Q: What are we starting from, and how does the binder sit?

A: The target is the ChsH2 C-terminal OB-fold domain-containing protein from Hyphomicrobiales, possibly just one domain of it, and the binder is a nanobody. No design here has been made or assayed; all structures and binding effects are predictions.

Q: The target's sequence is MTDKPPFTATELTRPFWDATLERRFLLQYDPAADRYQFYPRPISLFTPRTDLEWREASGAGTLVAVSLCHTPGPGFGPETPYILSIVRLREGPRVFARVTGAAYEDLRVGQEMRLVWGEERGEGREYLFAPAGANP

The starting nanobody, numbered sequentially rather than by an antibody scheme, is QVQLQESGGGLVQAGGSLRLSCAASGSVNEDDFMGWYRQAPGKQREFVAISRLGIALYAGSVKGRFTISRDNAKNTVYLQMNSLEPEDTAVYYCNVLTNYDDYWGQGTQVTVSA

Here is the predicted structure of the unmutated complex.
């Protein structure tokens, strides 16, 4: 096991992190706005509601930003360089995560991405993205 | 609603520096993404840099030369551009990505002469 920082759940975020242990990515959903949000918050971004629902994301998204990281965070030295990204989920929210399954130079802003799962750390499991429908 | 106003563009010789600023009006949370994209004539808009909660991502072509920074009290994002090259010539657009919406400025022209 590496020195990577563990995922730590709070009372607010526990449903999300518990779900990651089952490889499920939950979003908060505001039924009045018909909109999703991420990361978990105590109140809707769209209305003054606090009674948000938990709904599982499709796992599909679009690459918005991508960078190659040569300066590792704690515990990531053996994996350096690694790819960091922002992906816009089909449901709307933007998610910051690492990319796997492609070389940095092959990634294009706008391409389709799919959620994949990494190692369990602390109270959750790492979520990442990979190209959707690209060469296996 | 968020409205974005860029400033700081202009003409500069290769090797020079410029600092772009973008002031946001409206509600921008500290955990929203703020950043910069650019578009050269005849090309698609491309990613330059983006920042959230003290973490920055840079396109490979600008890494080490450009630095993004953010003043949350002023709702302002900056792009310090050093060692400019003619290939950096483009309209630079400020961008805010909230959970659901994309906001864009009108752009500021940066021209780098040889």
């Amino acid at each position: 096991m590496t020195d990577k920082p563990p995922f730590t759940a709070t009372e607010l975020t526990r449903p999300f992190w518990d779900a990651t242990l089952e490889r499920r990515f939950l979003l908060q959903y505001d039924p009045a706005a018909d909109r999703y949000q991420f990361y978990p918050r105590p109140i809707s971004l769209f209305t003054p509601r606090t009674d948000l629902e938990w709904r599982e994301a499709s796992g599909a998204g679009t690459l918005v930003a991508v960078s190659l990281c040569h300066t590792p965070g704690p515990g990531f030295g053996p994996e350096t360089p690694y790819i960091l990204s922002i992906v816009r989920l089909r449901e709307g929210p933007r998610v910051f995560a690492r990319v796997t399954g492609a070389a940095y130079e092959d990634l294009r802003v706008g391409q389709e991405m799919r959620l994949v799962w990494g190692e369990e750390r602390g109270e959750g499991r790492e979520y990442l993205f990979a190209p959707a429908g690209a060469n296996p | 609603q968020v409205q974005l106003q860029e400033s700081g563009g202009g003409l500069v010789q290769a090797g020079g520096s410029l600092r772009l600023s973008c002031a946001a009006s409206g509600s921008v949370n500290e955990d929203d993404f703020m950043g910069w994209y650019r578009q050269a004539p005849g090309k698609q808009r491309e990613f330059v840099a983006i920042s959230r909660l003290g973490i920055a991502l840079y396109a490979g072509s600008v890494k080490g030369r450009f630095t993004i920074s953010r003043d949350n009290a002023k709702n302002t994002v900056y792009l310090q551009m050093n060692s400019l090259e003619p290939e950096d010539t483009a309209v630079y657009y400020c961008n805010v990505l909230t959970n659901y919406d994309d906001y864009w400025g009108q752009g500021t022209q940066v021209t780098v002469s040889a």

A: That nanobody finds no reliable placement on the target, so its contacts cannot be assigned.

Q: Is predicted binding better after Leu97→Asn in the nanobody's CDR3, or not?

A: It's worse. A hydrophobic side chain becomes a polar amide, but neither version has a dependable pose to show why that matters.

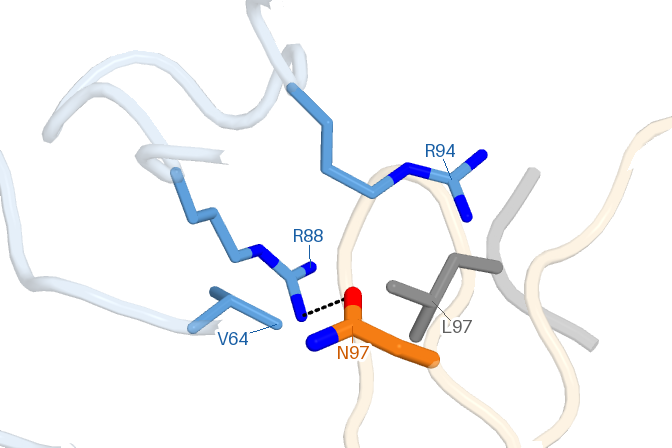
Leu97→Asn with target Val64, Arg88 and Arg94; the old side chain is gray, the new one orange and the target's residues blue. Only one of the repeated predictions is pictured each time, with dashes for its possible hydrogen bonds; the text goes by what most predictions agree on, which may be fewer bonds.

Q: Is Asp31→Gln, in CDR1, a predicted improvement or a regression from the starting design?

A: A regression. The substitution removes a negative charge and lengthens the side chain. With the placement still uncertain, neither change can be singled out.

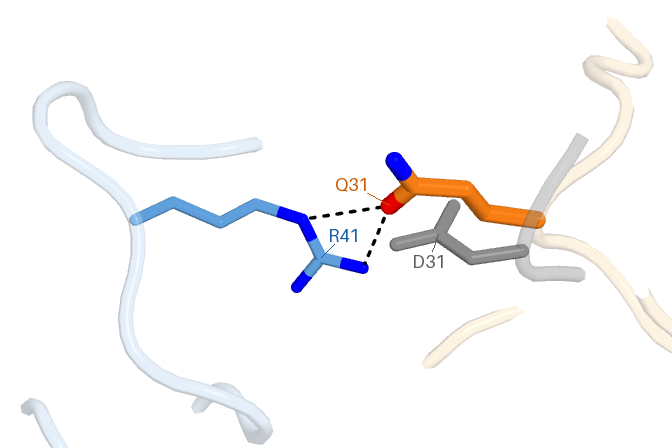
Asp31→Gln with target Arg41.

Q: Suppose someone swaps in Leu57→Tyr, in CDR2. Is that an expected upgrade for binding?

A: No, a downgrade. Tyrosine brings a bulkier ring and a hydroxyl, but there is no settled interface against which to judge their fit.

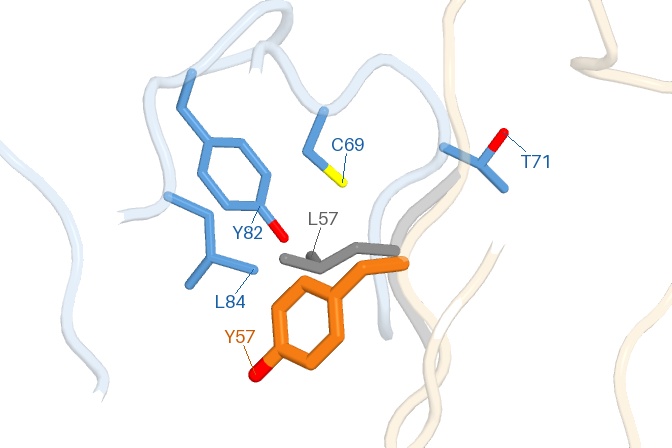
Leu57→Tyr with target Cys69, Thr71, Tyr82 and Leu84, the old binder overlaid on the new pose.

Q: In what direction, if any, does Asp31→Gly move predicted binding?

A: Downward. Glycine drops the side chain and loosens the backbone. The pose stays unresolved, though this mutant shares a loss of charge with the glutamine one.

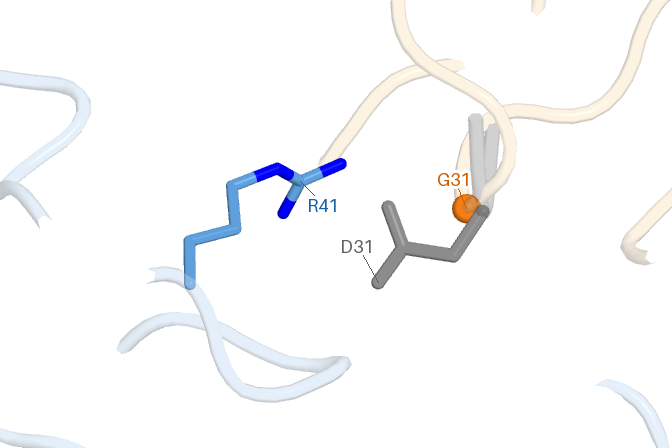
Asp31→Gly with target Arg41, the old binder overlaid on the new pose.

Q: Is modelled binding better after Ile55→Thr, in CDR2?

A: No, about the same. Threonine keeps the branched shape while being smaller and more polar. The nanobody still has no clear placement, and the starting design remains the best so far.

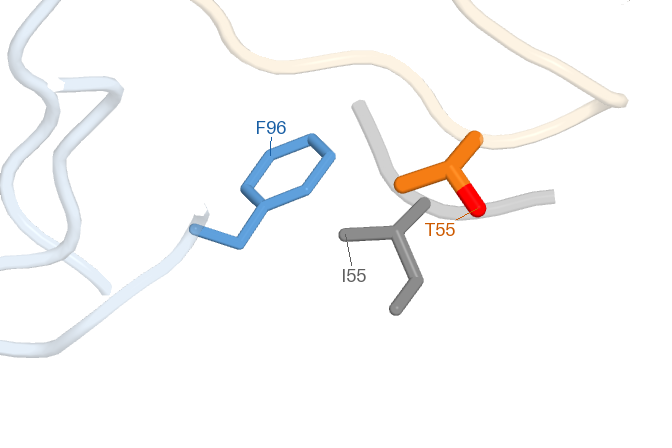
Ile55→Thr with target Phe96.

Q: Does Asp102→Trp, in CDR3, improve on that design in predicted binding, or regress?

A: It regresses. A small acid gives way to a large aromatic ring, with no trustworthy contacts to explain the result.

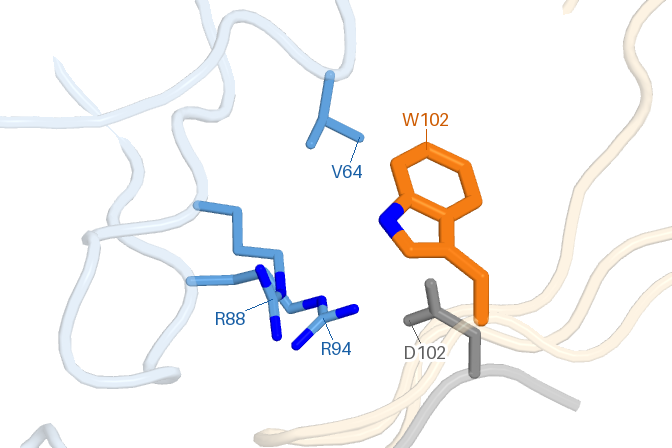
Asp102→Trp with target Val64, Arg88 and Arg94.

Q: Suppose Asp31→Ser goes in. Would that be a predicted upgrade?

A: No, a downgrade, again without a reliable pose. Glutamine, glycine and serine differ in size but are all neutral, which suggests that the charge of Asp31 is useful.

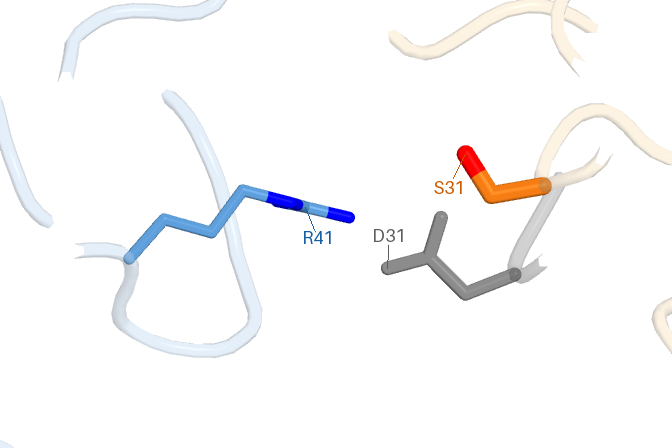
Asp31→Ser with target Arg41.

Q: Which way, if any, does Ile50→Val in CDR2 move computed binding?

A: Downward. Valine is just a carbon smaller. The placement is too uncertain to say whether packing suffers against the target or within the nanobody.

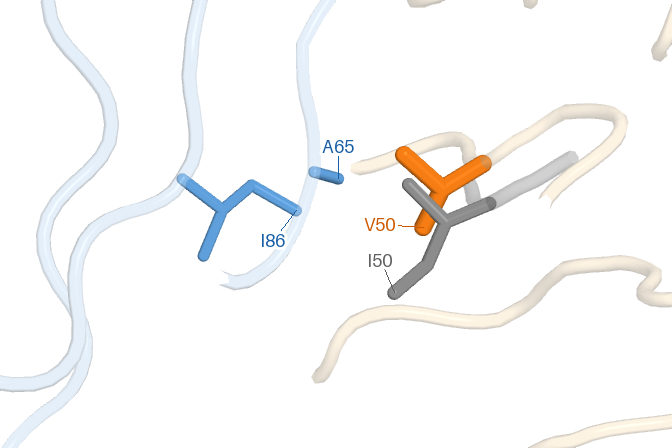
Ile50→Val with target Ala65 and Ile86.

Q: Is binding predicted to be better after Asp102→Gln, or not?

A: It's worse. Like tryptophan, glutamine is larger than aspartate and uncharged, so either property could matter. No firm pose emerges to separate them, and the starting design stays.

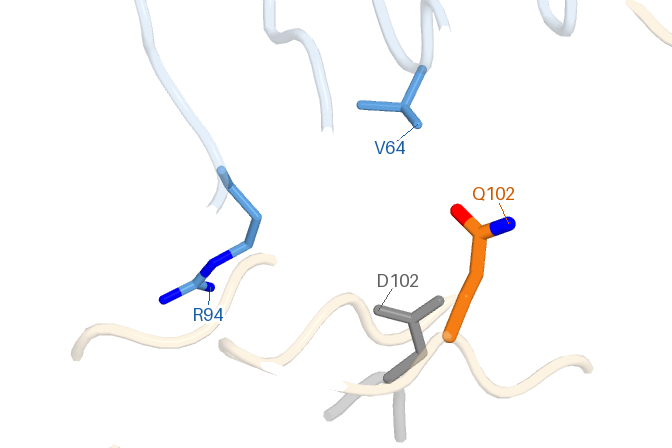
Asp102→Gln with target Val64 and Arg94.

Q: In predicted binding, is Tyr100→Gln in CDR3 an improvement or a regression?

A: An improvement, and it becomes the best design so far. Where the tyrosine version has no defined placement, this mutant does. Gln100 lies against target Arg35 and Phe46, and its side chain hydrogen-bonds to the backbone of target Glu91. Its own backbone bonds to target Arg88. A slim, flexible amide plausibly suits this partly polar site better than a rigid ring.

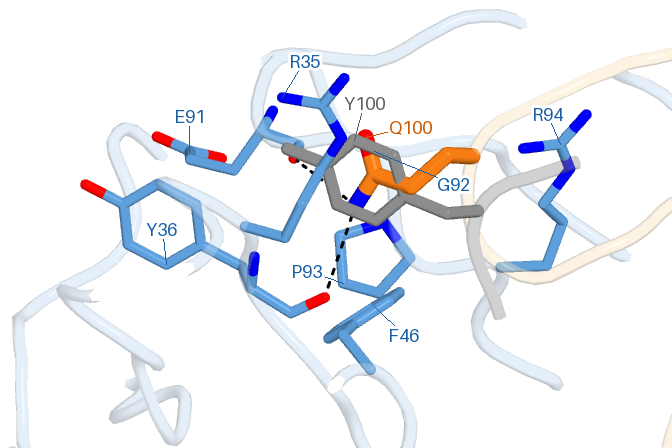
Tyr100→Gln with target Arg35, Tyr36, Phe46, Glu91, Gly92, Pro93 and Arg94.

Q: Suppose someone adds Asn99→Gln, next door in CDR3. Is that an expected upgrade?

A: No, more of a wash. Asn99 hydrogen-bonds to the backbone of target Tyr36, whereas the longer Gln99 reaches the backbone of Phe38 and also touches Gln37. Both rest on target Leu45 and Phe46 and bond through their own backbone to Arg94. The nanobody's Leu97 also gains contact with Arg94. One backbone partner seems simply to replace another, and Asn99 is kept.

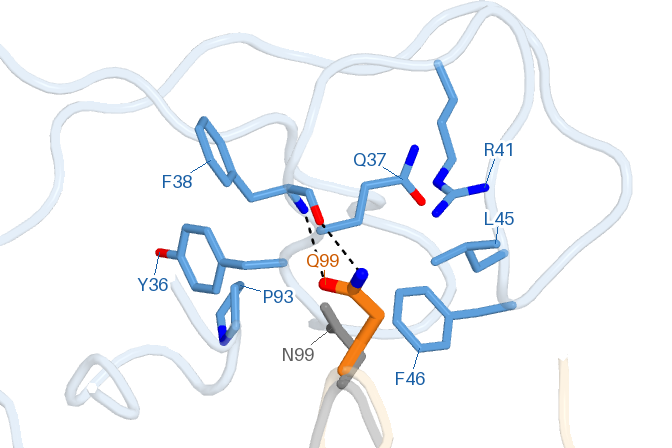
Asn99→Gln with target Tyr36, Gln37, Phe38, Arg41, Leu45, Phe46 and Pro93.

Q: With Gln100 in place, in what direction does Leu97→Asn move predicted binding?

A: Sharply upward, making this the best design so far. Leu97 touches only target Val64. Asn97 keeps that contact and both nestles against and hydrogen-bonds to target Arg94, whose guanidinium is a natural partner for an amide oxygen.

Elsewhere, the nanobody's Asp32 gains a salt bridge to Arg94, the backbone of its Thr98 bonds to target Arg88, and its Asn99 meets target Gly92. Its Ile50, Leu57 and Gly60 lose their contacts with target Ile86, Phe96 and Tyr104, respectively. The same substitution fares worse in the starting design, so its value appears to depend on Gln100, perhaps because that helps seat the loop.

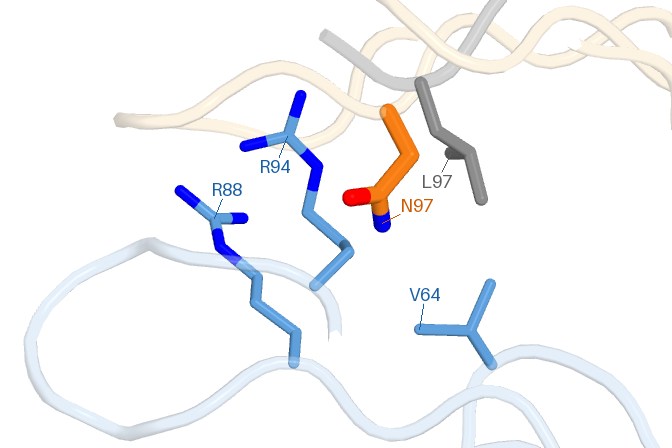
Leu97→Asn with target Val64, Arg88 and Arg94.

Q: Now that Asn97 is there too, is predicted binding better after Asn99→Gln?

A: It's far worse, so Asn99 stays. Here the asparagine bonds to the backbone of target Tyr36, sits against Phe46 and Gly92, and uses its own backbone to bond to Arg88. Gln99 keeps only Phe46 of these, turning to target Gln37, Leu45 and the backbone of Phe38.

The lost contacts of the nanobody's Ile50, Leu57 and Gly60 return, but evidently do not compensate. The extra length, tolerated earlier, may disrupt the loop arrangement that comes with Asn97.

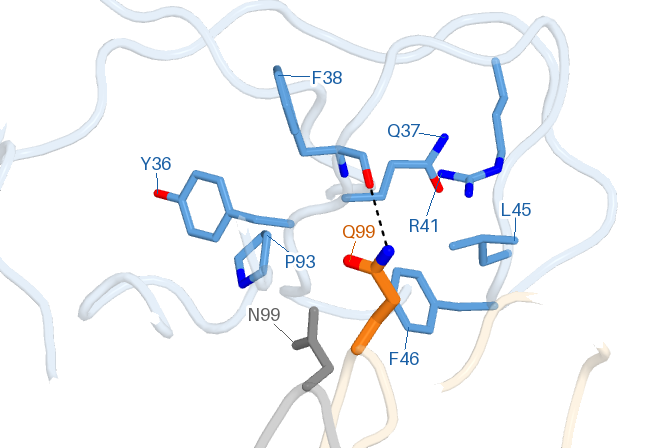
Asn99→Gln with target Tyr36, Gln37, Phe38, Arg41, Leu45, Phe46 and Pro93.

Q: Is Leu53→Asp, in CDR2, a predicted improvement or a regression from the best design so far?

A: An improvement, and it is carried forward. Neither residue has a lasting contact with the target, so the effect is probably indirect. Nearby, the nanobody's Ile55 now leans on target Phe96, and its Leu57 on target Ala65 and Leu84. Aspartate may suit an exposed position and help CDR2 settle, though the contacts do not establish how.

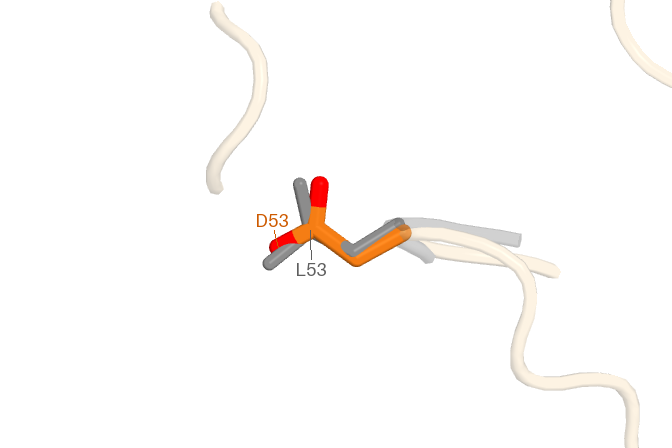
Leu53→Asp, with no target residue near enough to be drawn.

Q: Suppose someone then swaps in Asp102→Ser. Is that an upgrade for predicted binding?

A: No, it's a wash and is not kept. Either side chain only grazes target Arg88, and the nanobody's Asn97 picks up a hydrogen bond to that arginine with no evident benefit. The charge at 102 therefore seems dispensable here. Size might explain the earlier tryptophan and glutamine results, but those arise in a different background.

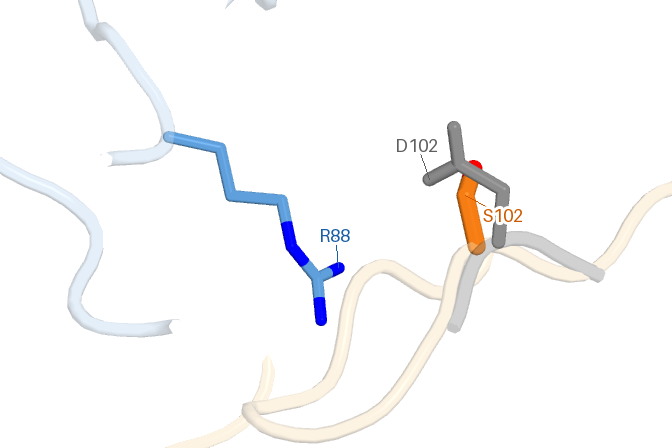
Asp102→Ser with target Arg88.

Q: Which design comes out best overall?

A: The one with Leu53→Asp + Leu97→Asn + Tyr100→Gln. It has a well-defined modelled interface and is predicted to bind far better than the start.

Its sequence is QVQLQESGGGLVQAGGSLRLSCAASGSVNEDDFMGWYRQAPGKQREFVAISRDGIALYAGSVKGRFTISRDNAKNTVYLQMNSLEPEDTAVYYCNVNTNQDDYWGQGTQVTVSA

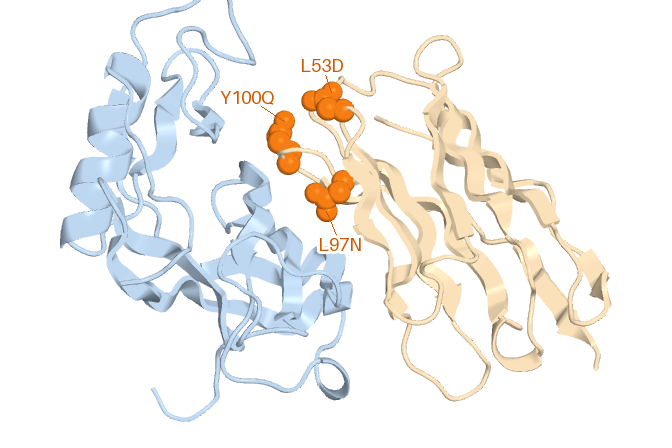
The whole final complex, target pale blue and binder pale orange, with side chains that differ from the start as orange spheres.

Q: What does this target want from a binder?

A: The predictions favor polar partners for its arginines. In the best design, the nanobody's Asp31 forms salt bridges with target Arg41 and Arg94. CDR3 supplies amides: Asn97 bonds to target Arg94, Asn99 to the backbone of Tyr36, and Gln100 to Arg35. The nanobody's backbone at 98 through 100 holds target Arg88.

They also favor hydrophobic side chains over the target's strands. The nanobody's Phe33 covers Ile86, Arg94 and Phe96, its Phe47 covers Ala65 and Val66, its Ile55 meets Phe96, and its Leu57 spans Ala65, Ser67, Leu84 and Ile86. Further hydrogen bonds run from the nanobody's Tyr37, Gln44, Tyr58 and Gly60 to target Val64, Arg108, Ser67 and Tyr104, respectively. Off the interface, position 53 does better with aspartate than leucine.

The predictions argue against lengthening Asn99 once Asn97 is present, and against using Asn97 with tyrosine still at 100. They also disfavor neutralizing Asp31, shrinking Ile50, putting tyrosine at 57 or enlarging residue 102, although those warnings come only from designs without a reliable pose.